# Ranking minibinder variants against the homoprotocatechuate degradative operon repressor

The target is the homoprotocatechuate degradative operon repressor from Enterobacteriaceae.

Target sequence: MHDSLTIALLQAREAAMTYFRPIVKSHNLTDQQWRIVRILADSPSMDFHDLAFRTCILRPSLTGILTRMERDGLVLRLKPVNDQRKLYVMLTEQGQTLYARARRR

Starting binder: MSEASRQRLLRILANALNAVRDSKDDTRRQIAETGSAARLKRLKRLLQALKHIGEDLQSIYDMAA

Predicted starting complex, target first:
Amino acid sequence: MHDSLTIALLQAREAAMTYFRPIVKSHNLTDQQWRIVRILADSPSMDFHDLAFRTCILRPSLTGILTRMERDGLVLRLKPVNDQRKLYVMLTEQGQTLYARARRR
Amino acid sequence: MSEASRQRLLRILANALNAVRDSKDDTRRQIAETGSAARLKRLKRLLQALKHIGEDLQSIYDMAA
């Protein structure tokens, strides 16, 4: 990765984390959970492997995180009837509401 | 959140978007110059990753703007 790009990305990450920190704290979410919410808000549903790639979360860790988020009512995991080897993830209404509140703060 | 904090975030995001654009242009130039199939494959994967990064940054920018 180019050095100037790396520095720019580090600065963008830091600024975004600072901007969203109050929302993450107010809803008792981890930074990884917030990342999942934000990415799914831009894509109504997403294949599990694509979500792992987009969030930069290792697949074993992502499974555990999604289990907790599903328990908390923020996401749903769906297996298509015609291909049970595929797993799709989407935000629930509660998850979308949390994202919308973050945008307004 | 203050207007000053929002404007600072937007400036930082704009700079990152510019850096991503420059890296995409450089990657496209290298794709055009390479004769190696292995290097071409790596460069195409890099270009796709940069496109995703740019989309993510733009989404955050739009959310804050």

All structures and binding effects here come from computation, not from experiment.

## The first helix

Problem: Round 1 makes the substitutions L9F/I12N/A19M/V20L in the binder's first helix. The starting design has no reliable placement on the target, so its contacts are unknown. How does the variant compare?

Solution: It ranks worse and also lacks a reliable placement, leaving no contacts to explain why.

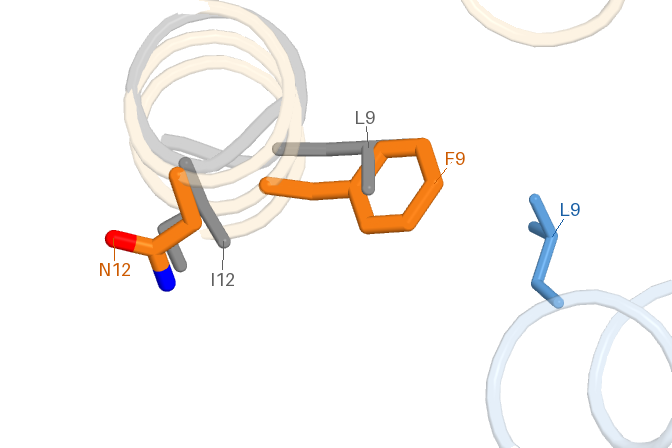
L9F/I12N near target L9, with the old binder laid onto the new pose, old side chains in gray, new ones in orange and target residues in blue. Dashes in these pictures mark polar contacts in a single prediction; the text follows the consensus of the predictions, so the two can differ.

Problem: Round 2 tries A16F on the same starting design. What does a large aromatic ring do in place of alanine?

Solution: It is predicted to impair binding. The pose remains uncertain, and so does the cause.

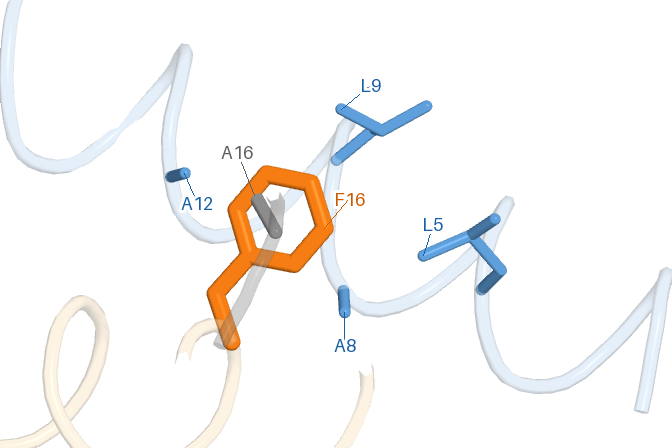
A16F beside target L5, A8, L9 and A12.

## Both helices and the patch around target F53

Problem: Round 3 makes A49R in the second helix, again with no known contacts for the old residue. Does a long, charged side chain matter here?

Solution: The variant ranks far better and becomes the current lead. It has a defined pose, with binder R49 against target F53. Arginine probably reaches an aromatic surface that alanine is too short to cover.

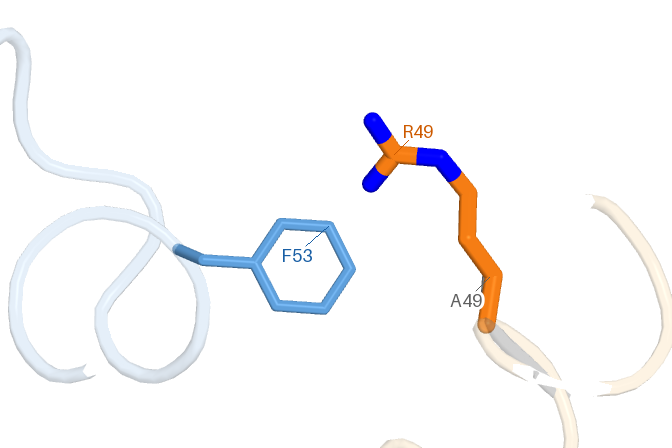
A49R beside target F53.

Problem: Round 4 tries S2M/A16I/L50I/S59E. Binder S2 grazes target Y19, binder A16 rests on target A8, binder L50 brushes target L5, and binder S59 hydrogen-bonds to target D42. What happens when all four change?

Solution: This is expected to be a much weaker binder, and its pose is no longer clear. Crowding at binder position 16 is plausible, but no substitution can be singled out.

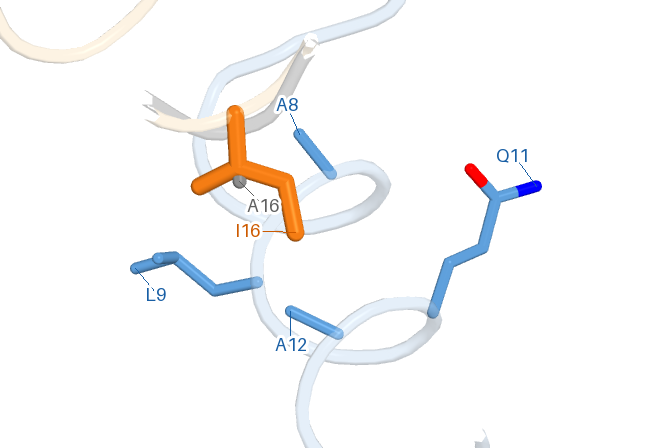
A16I laid onto the earlier design's pose, near target A8, L9, Q11 and A12.

Problem: Round 5 makes H52Y, replacing a histidine that lies against target F53 and R54. Does the choice of ring matter?

Solution: The ranking hardly moves, so the lead stays. Tyrosine keeps both neighbours, and binder R49 gains a hydrogen bond to the backbone of target F53. Binder E3 and R6 lose touch with target R104, so the changes may cancel.

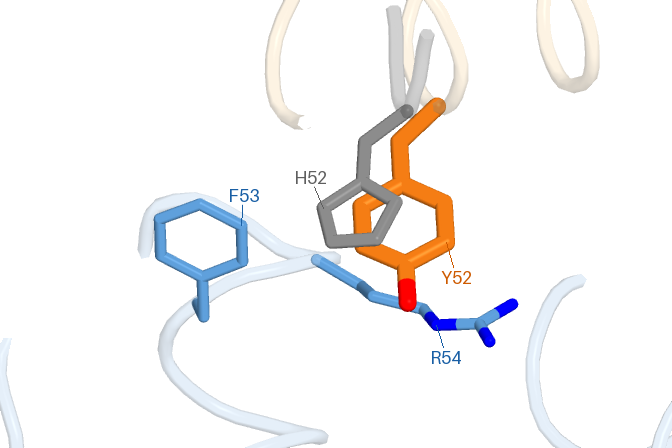
H52Y beside target F53 and R54.

## The binder's N-terminal region

Problem: Round 6 tries S2Y in the opening loop, where serine only skims target Y19. How does a second tyrosine fare nearby?

Solution: It scores far below the current lead. The pose becomes uncertain, which serine's faint contact does not explain.

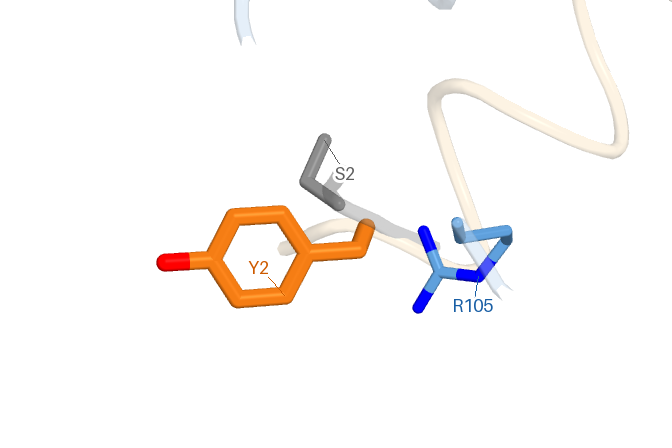
S2Y with target R105.

Problem: Round 7 makes R6H/L9K. Binder R6 touches target Y19 and the similarly charged R104, while binder L9 covers target A15, A16 and Y19. What is the net effect?

Solution: The pair is expected to hurt badly. Binder H6 finds no lasting partner, K9 meets target A15 and T18, and several surrounding contacts shift. Lysine's charge may suit this largely nonpolar patch poorly, though it is not tested alone.

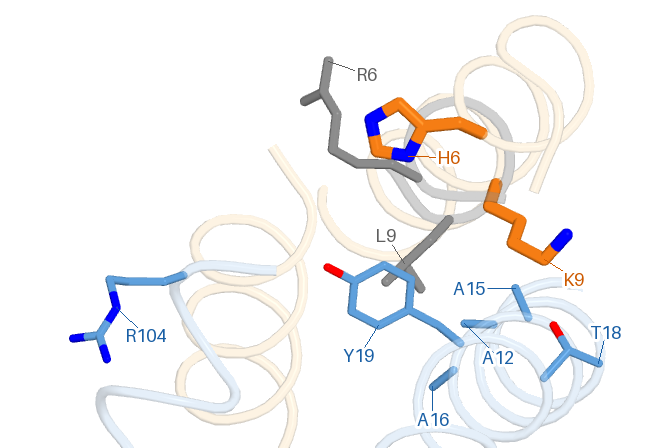
R6H/L9K among target A12, A15, A16, T18, Y19 and R104.

Problem: Round 8 changes only that leucine, with L9M. Can another hydrophobic residue serve against target A15, A16 and Y19?

Solution: Methionine ranks far worse. It retains target A15 and Y19 but not A16, and binder M1, E3 and R6 lose contacts with target P22, R104 and Y19, respectively. Its flexibility may be costly, but the contacts alone do not settle the cause.

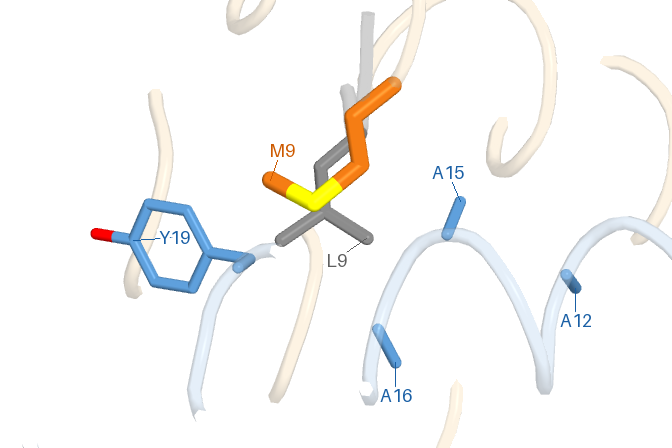
L9M near target A12, A15, A16 and Y19.

Problem: Round 9 tries R8E/N15K. Binder R8 forms a salt bridge with target E14, and binder N15 lightly touches target A8 and Q11. What does rearranging the charges do?

Solution: It is predicted to impair binding sharply, and no dependable pose remains. Putting an acid opposite target E14 is one likely contributor.

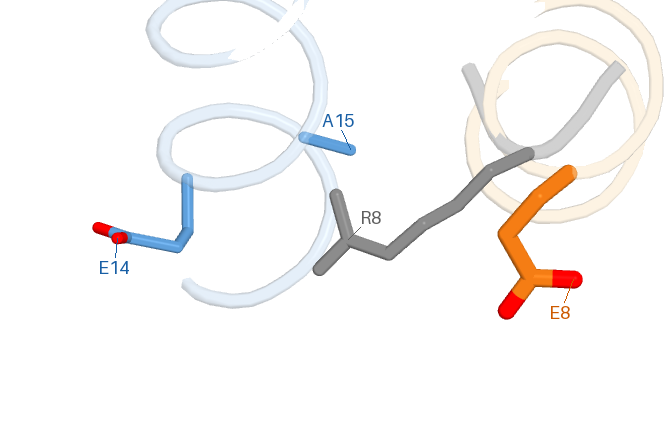
R8E from the paired substitution, near target E14 and A15.

Problem: Round 10 makes R8E alone. How much rides on the residue that pairs with target E14?

Solution: This variant ranks worse, though less severely than the pair. Binder E8 has no stable contact, and contacts with target R104 and A102 are lost elsewhere. The salt bridge appears useful, and N15K probably adds to the damage in round 9.

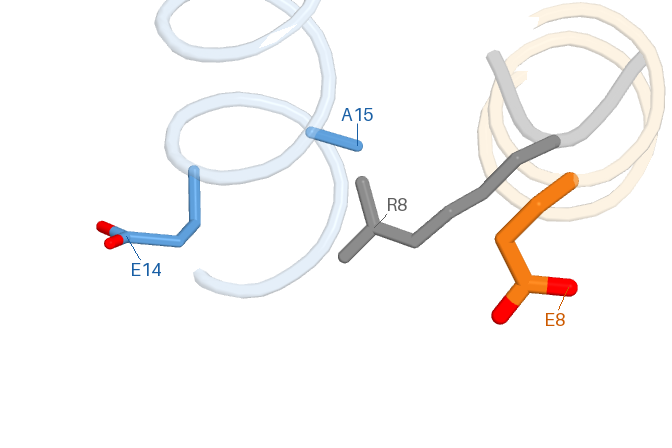
R8E alone, near target E14 and A15.

## Around target Y19, F20 and R38

Problem: Round 11 makes L9H/D56K/A64L/A65Q. Binder L9 and A64 both lean on target Y19, binder D56 forms a salt bridge with target R38, and binder A65 just reaches target R104. How does the combination rank?

Solution: It scores far below the current lead and cannot be placed reliably. Lysine could repel target R38, although any of the four substitutions might contribute.

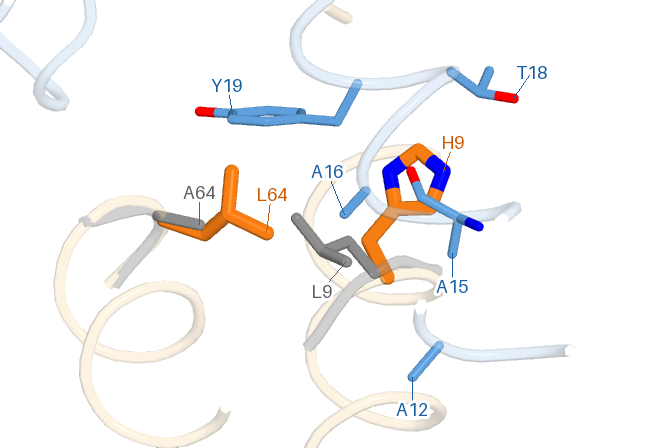
L9H/A64L laid onto the earlier design's pose, near target A12, A15, A16, T18 and Y19.

Problem: Round 12 tries M63Y/A64N. Binder M63 nestles among target F20, W34, R38, Y99, A102 and R103, and its backbone hydrogen-bonds to that of target R104. Binder A64 meets target Y19. Do larger, more polar residues suit this spot?

Solution: The result is expected to bind much more weakly, and its pose is unresolved. A rigid ring may fit the pocket less well than methionine, but the asparagine could also be responsible.

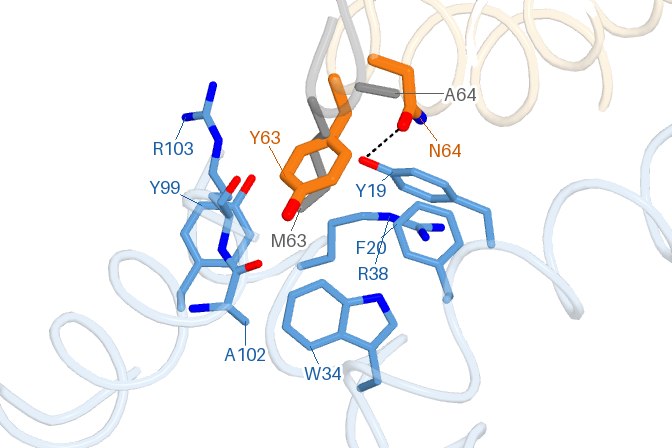
M63Y/A64N among target Y19, F20, W34, R38, Y99, A102 and R103.

Problem: Round 13 makes L9I/Q48K. Binder L9 sits on target A15, A16 and Y19, while binder Q48 has no consistent partner. What comes of this pair?

Solution: It is predicted to improve binding and joins A49R in the current lead. Binder I9 keeps target A15 and Y19, and binder K48 and R45 now touch target F53. Binder L13 reaches target A12, and binder M63 gains a backbone hydrogen bond to target Y19.

The contacts lost with L9M disappear here too, so those losses cannot by themselves decide the ranking. Isoleucine's shape or the extra packing on target F53 may make the difference.

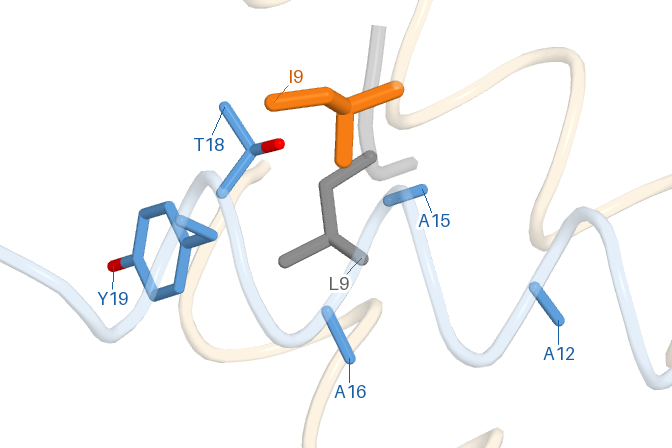
L9I near target A12, A15, A16, T18 and Y19.

Problem: Round 14 tries I60F, where isoleucine contacts target A16, F20 and R38. Does an aromatic ring belong there?

Solution: The variant ranks far worse. Binder F60 touches target A15, A16, Y19 and F20, but binder D56 loses its salt bridge to target R38, and binder R45 leaves target F53. The added bulk probably displaces the second helix.

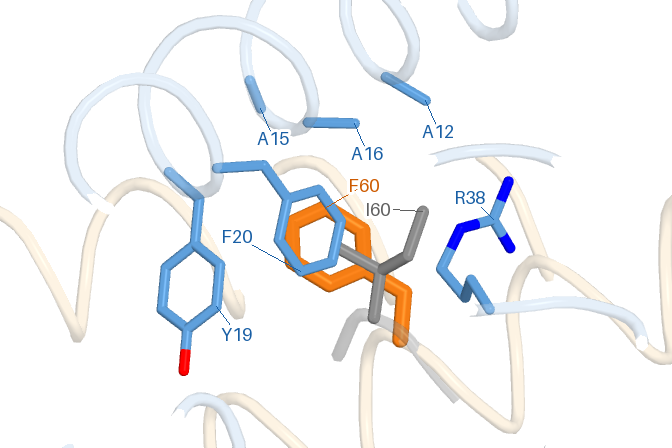
I60F among target A12, A15, A16, Y19, F20 and R38.

## Along the helix faces

Problem: Round 15 makes D62N at a position with no persistent target contact. Does removing the charge register?

Solution: Predicted binding is essentially unchanged, and the substitution is not kept. Asparagine also stays clear of the target, which likely explains the tie.

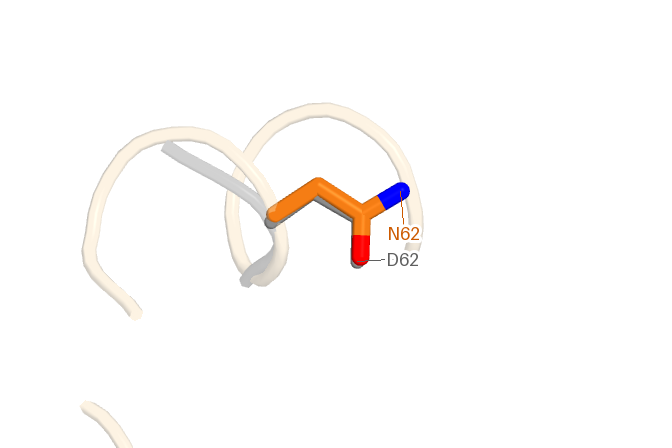
D62N, with no target residue close enough to draw.

Problem: Round 16 tries R21S/R45Y/H52Y/I53V. Binder R21 has no regular partner, R45 touches target F53, binder H52 meets target F53 and R54, and binder I53 grazes target L9. Where does this set land?

Solution: It scores above the current lead and replaces it. All four positions keep their contact patterns, while binder M63 loses packing against target Y19 and R38, so the contacts do not explain the gain. Tyrosine at binder position 45 may suit target F53, but only H52Y has been tested alone, and it is neutral in round 5.

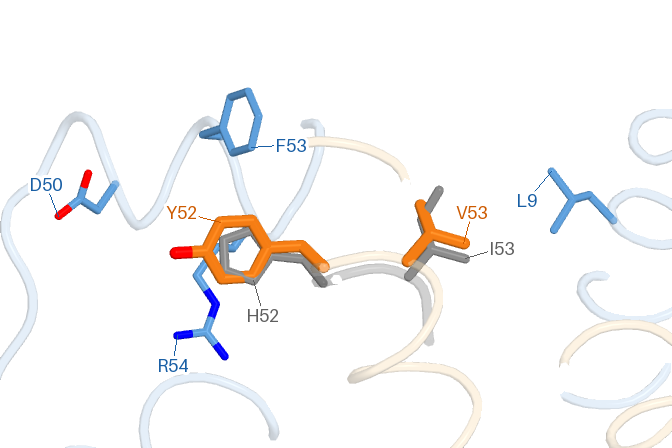
H52Y/I53V near target L9, D50, F53 and R54.

Problem: Round 17 makes A16P/L57S. Binder A16 rests on target A8, and binder L57 brushes target L9 and A12. How do these positions respond?

Solution: The substitutions are expected to hurt greatly, and the pose becomes uncertain. Proline may disrupt the first helix, and serine may remove hydrophobic support from the second.

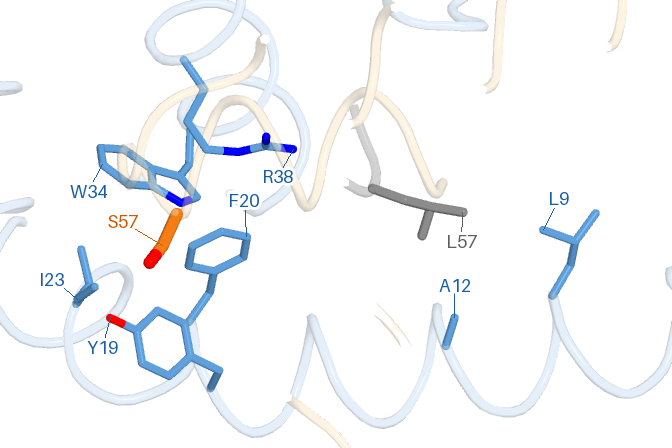
L57S laid onto the earlier design's pose, with target L9, A12, Y19, F20, I23, W34 and R38.

## The whole interface

The best design comes from round 16. It carries L9I/R21S/R45Y/Q48K/A49R/H52Y/I53V, ranks far better than the start and has a confidently predicted interface.

Final binder: MSEASRQRILRILANALNAVSDSKDDTRRQIAETGSAARLKRLKYLLKRLKYVGEDLQSIYDMAA

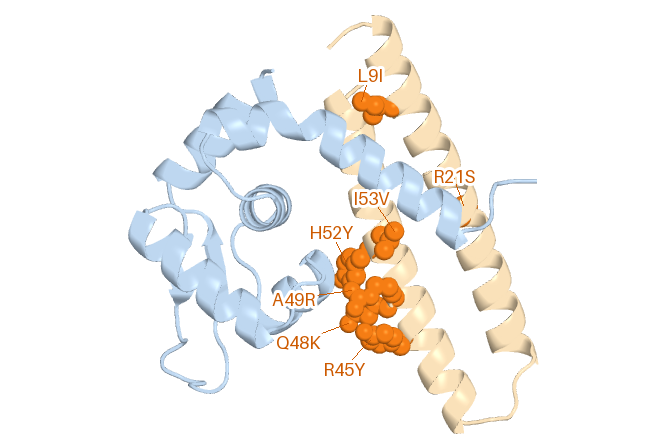
The final complex, with the target in pale blue, the binder in pale orange and side chains that differ from the start as orange spheres.

The predictions favor long or aromatic side chains around target F53, supplied by binder Y45, K48, R49 and Y52. R49 has the clearest support as the only substitution to improve the ranking by itself.

On the first helix, they favor nonpolar I9, I12 and L13 over the target surface from Q11 to Y19, and a small residue at binder position 16 facing target A8. Binder position 9 is selective: leucine and isoleucine appear in the leads, whereas methionine ranks far lower. On the second helix, the preferred design pairs acidic D56 with target R38, sets aliphatic I60 against target F20, fits flexible M63 among target F20, W34 and R103, and keeps small A64 on target Y19.

The predictions argue against aromatic bulk at binder positions 2, 16 and 60, and against an acid at position 8. With less certainty, since these changes come in groups, they also discourage polar residues at position 9, a positive charge at 56, tyrosine at 63 and proline within the first helix.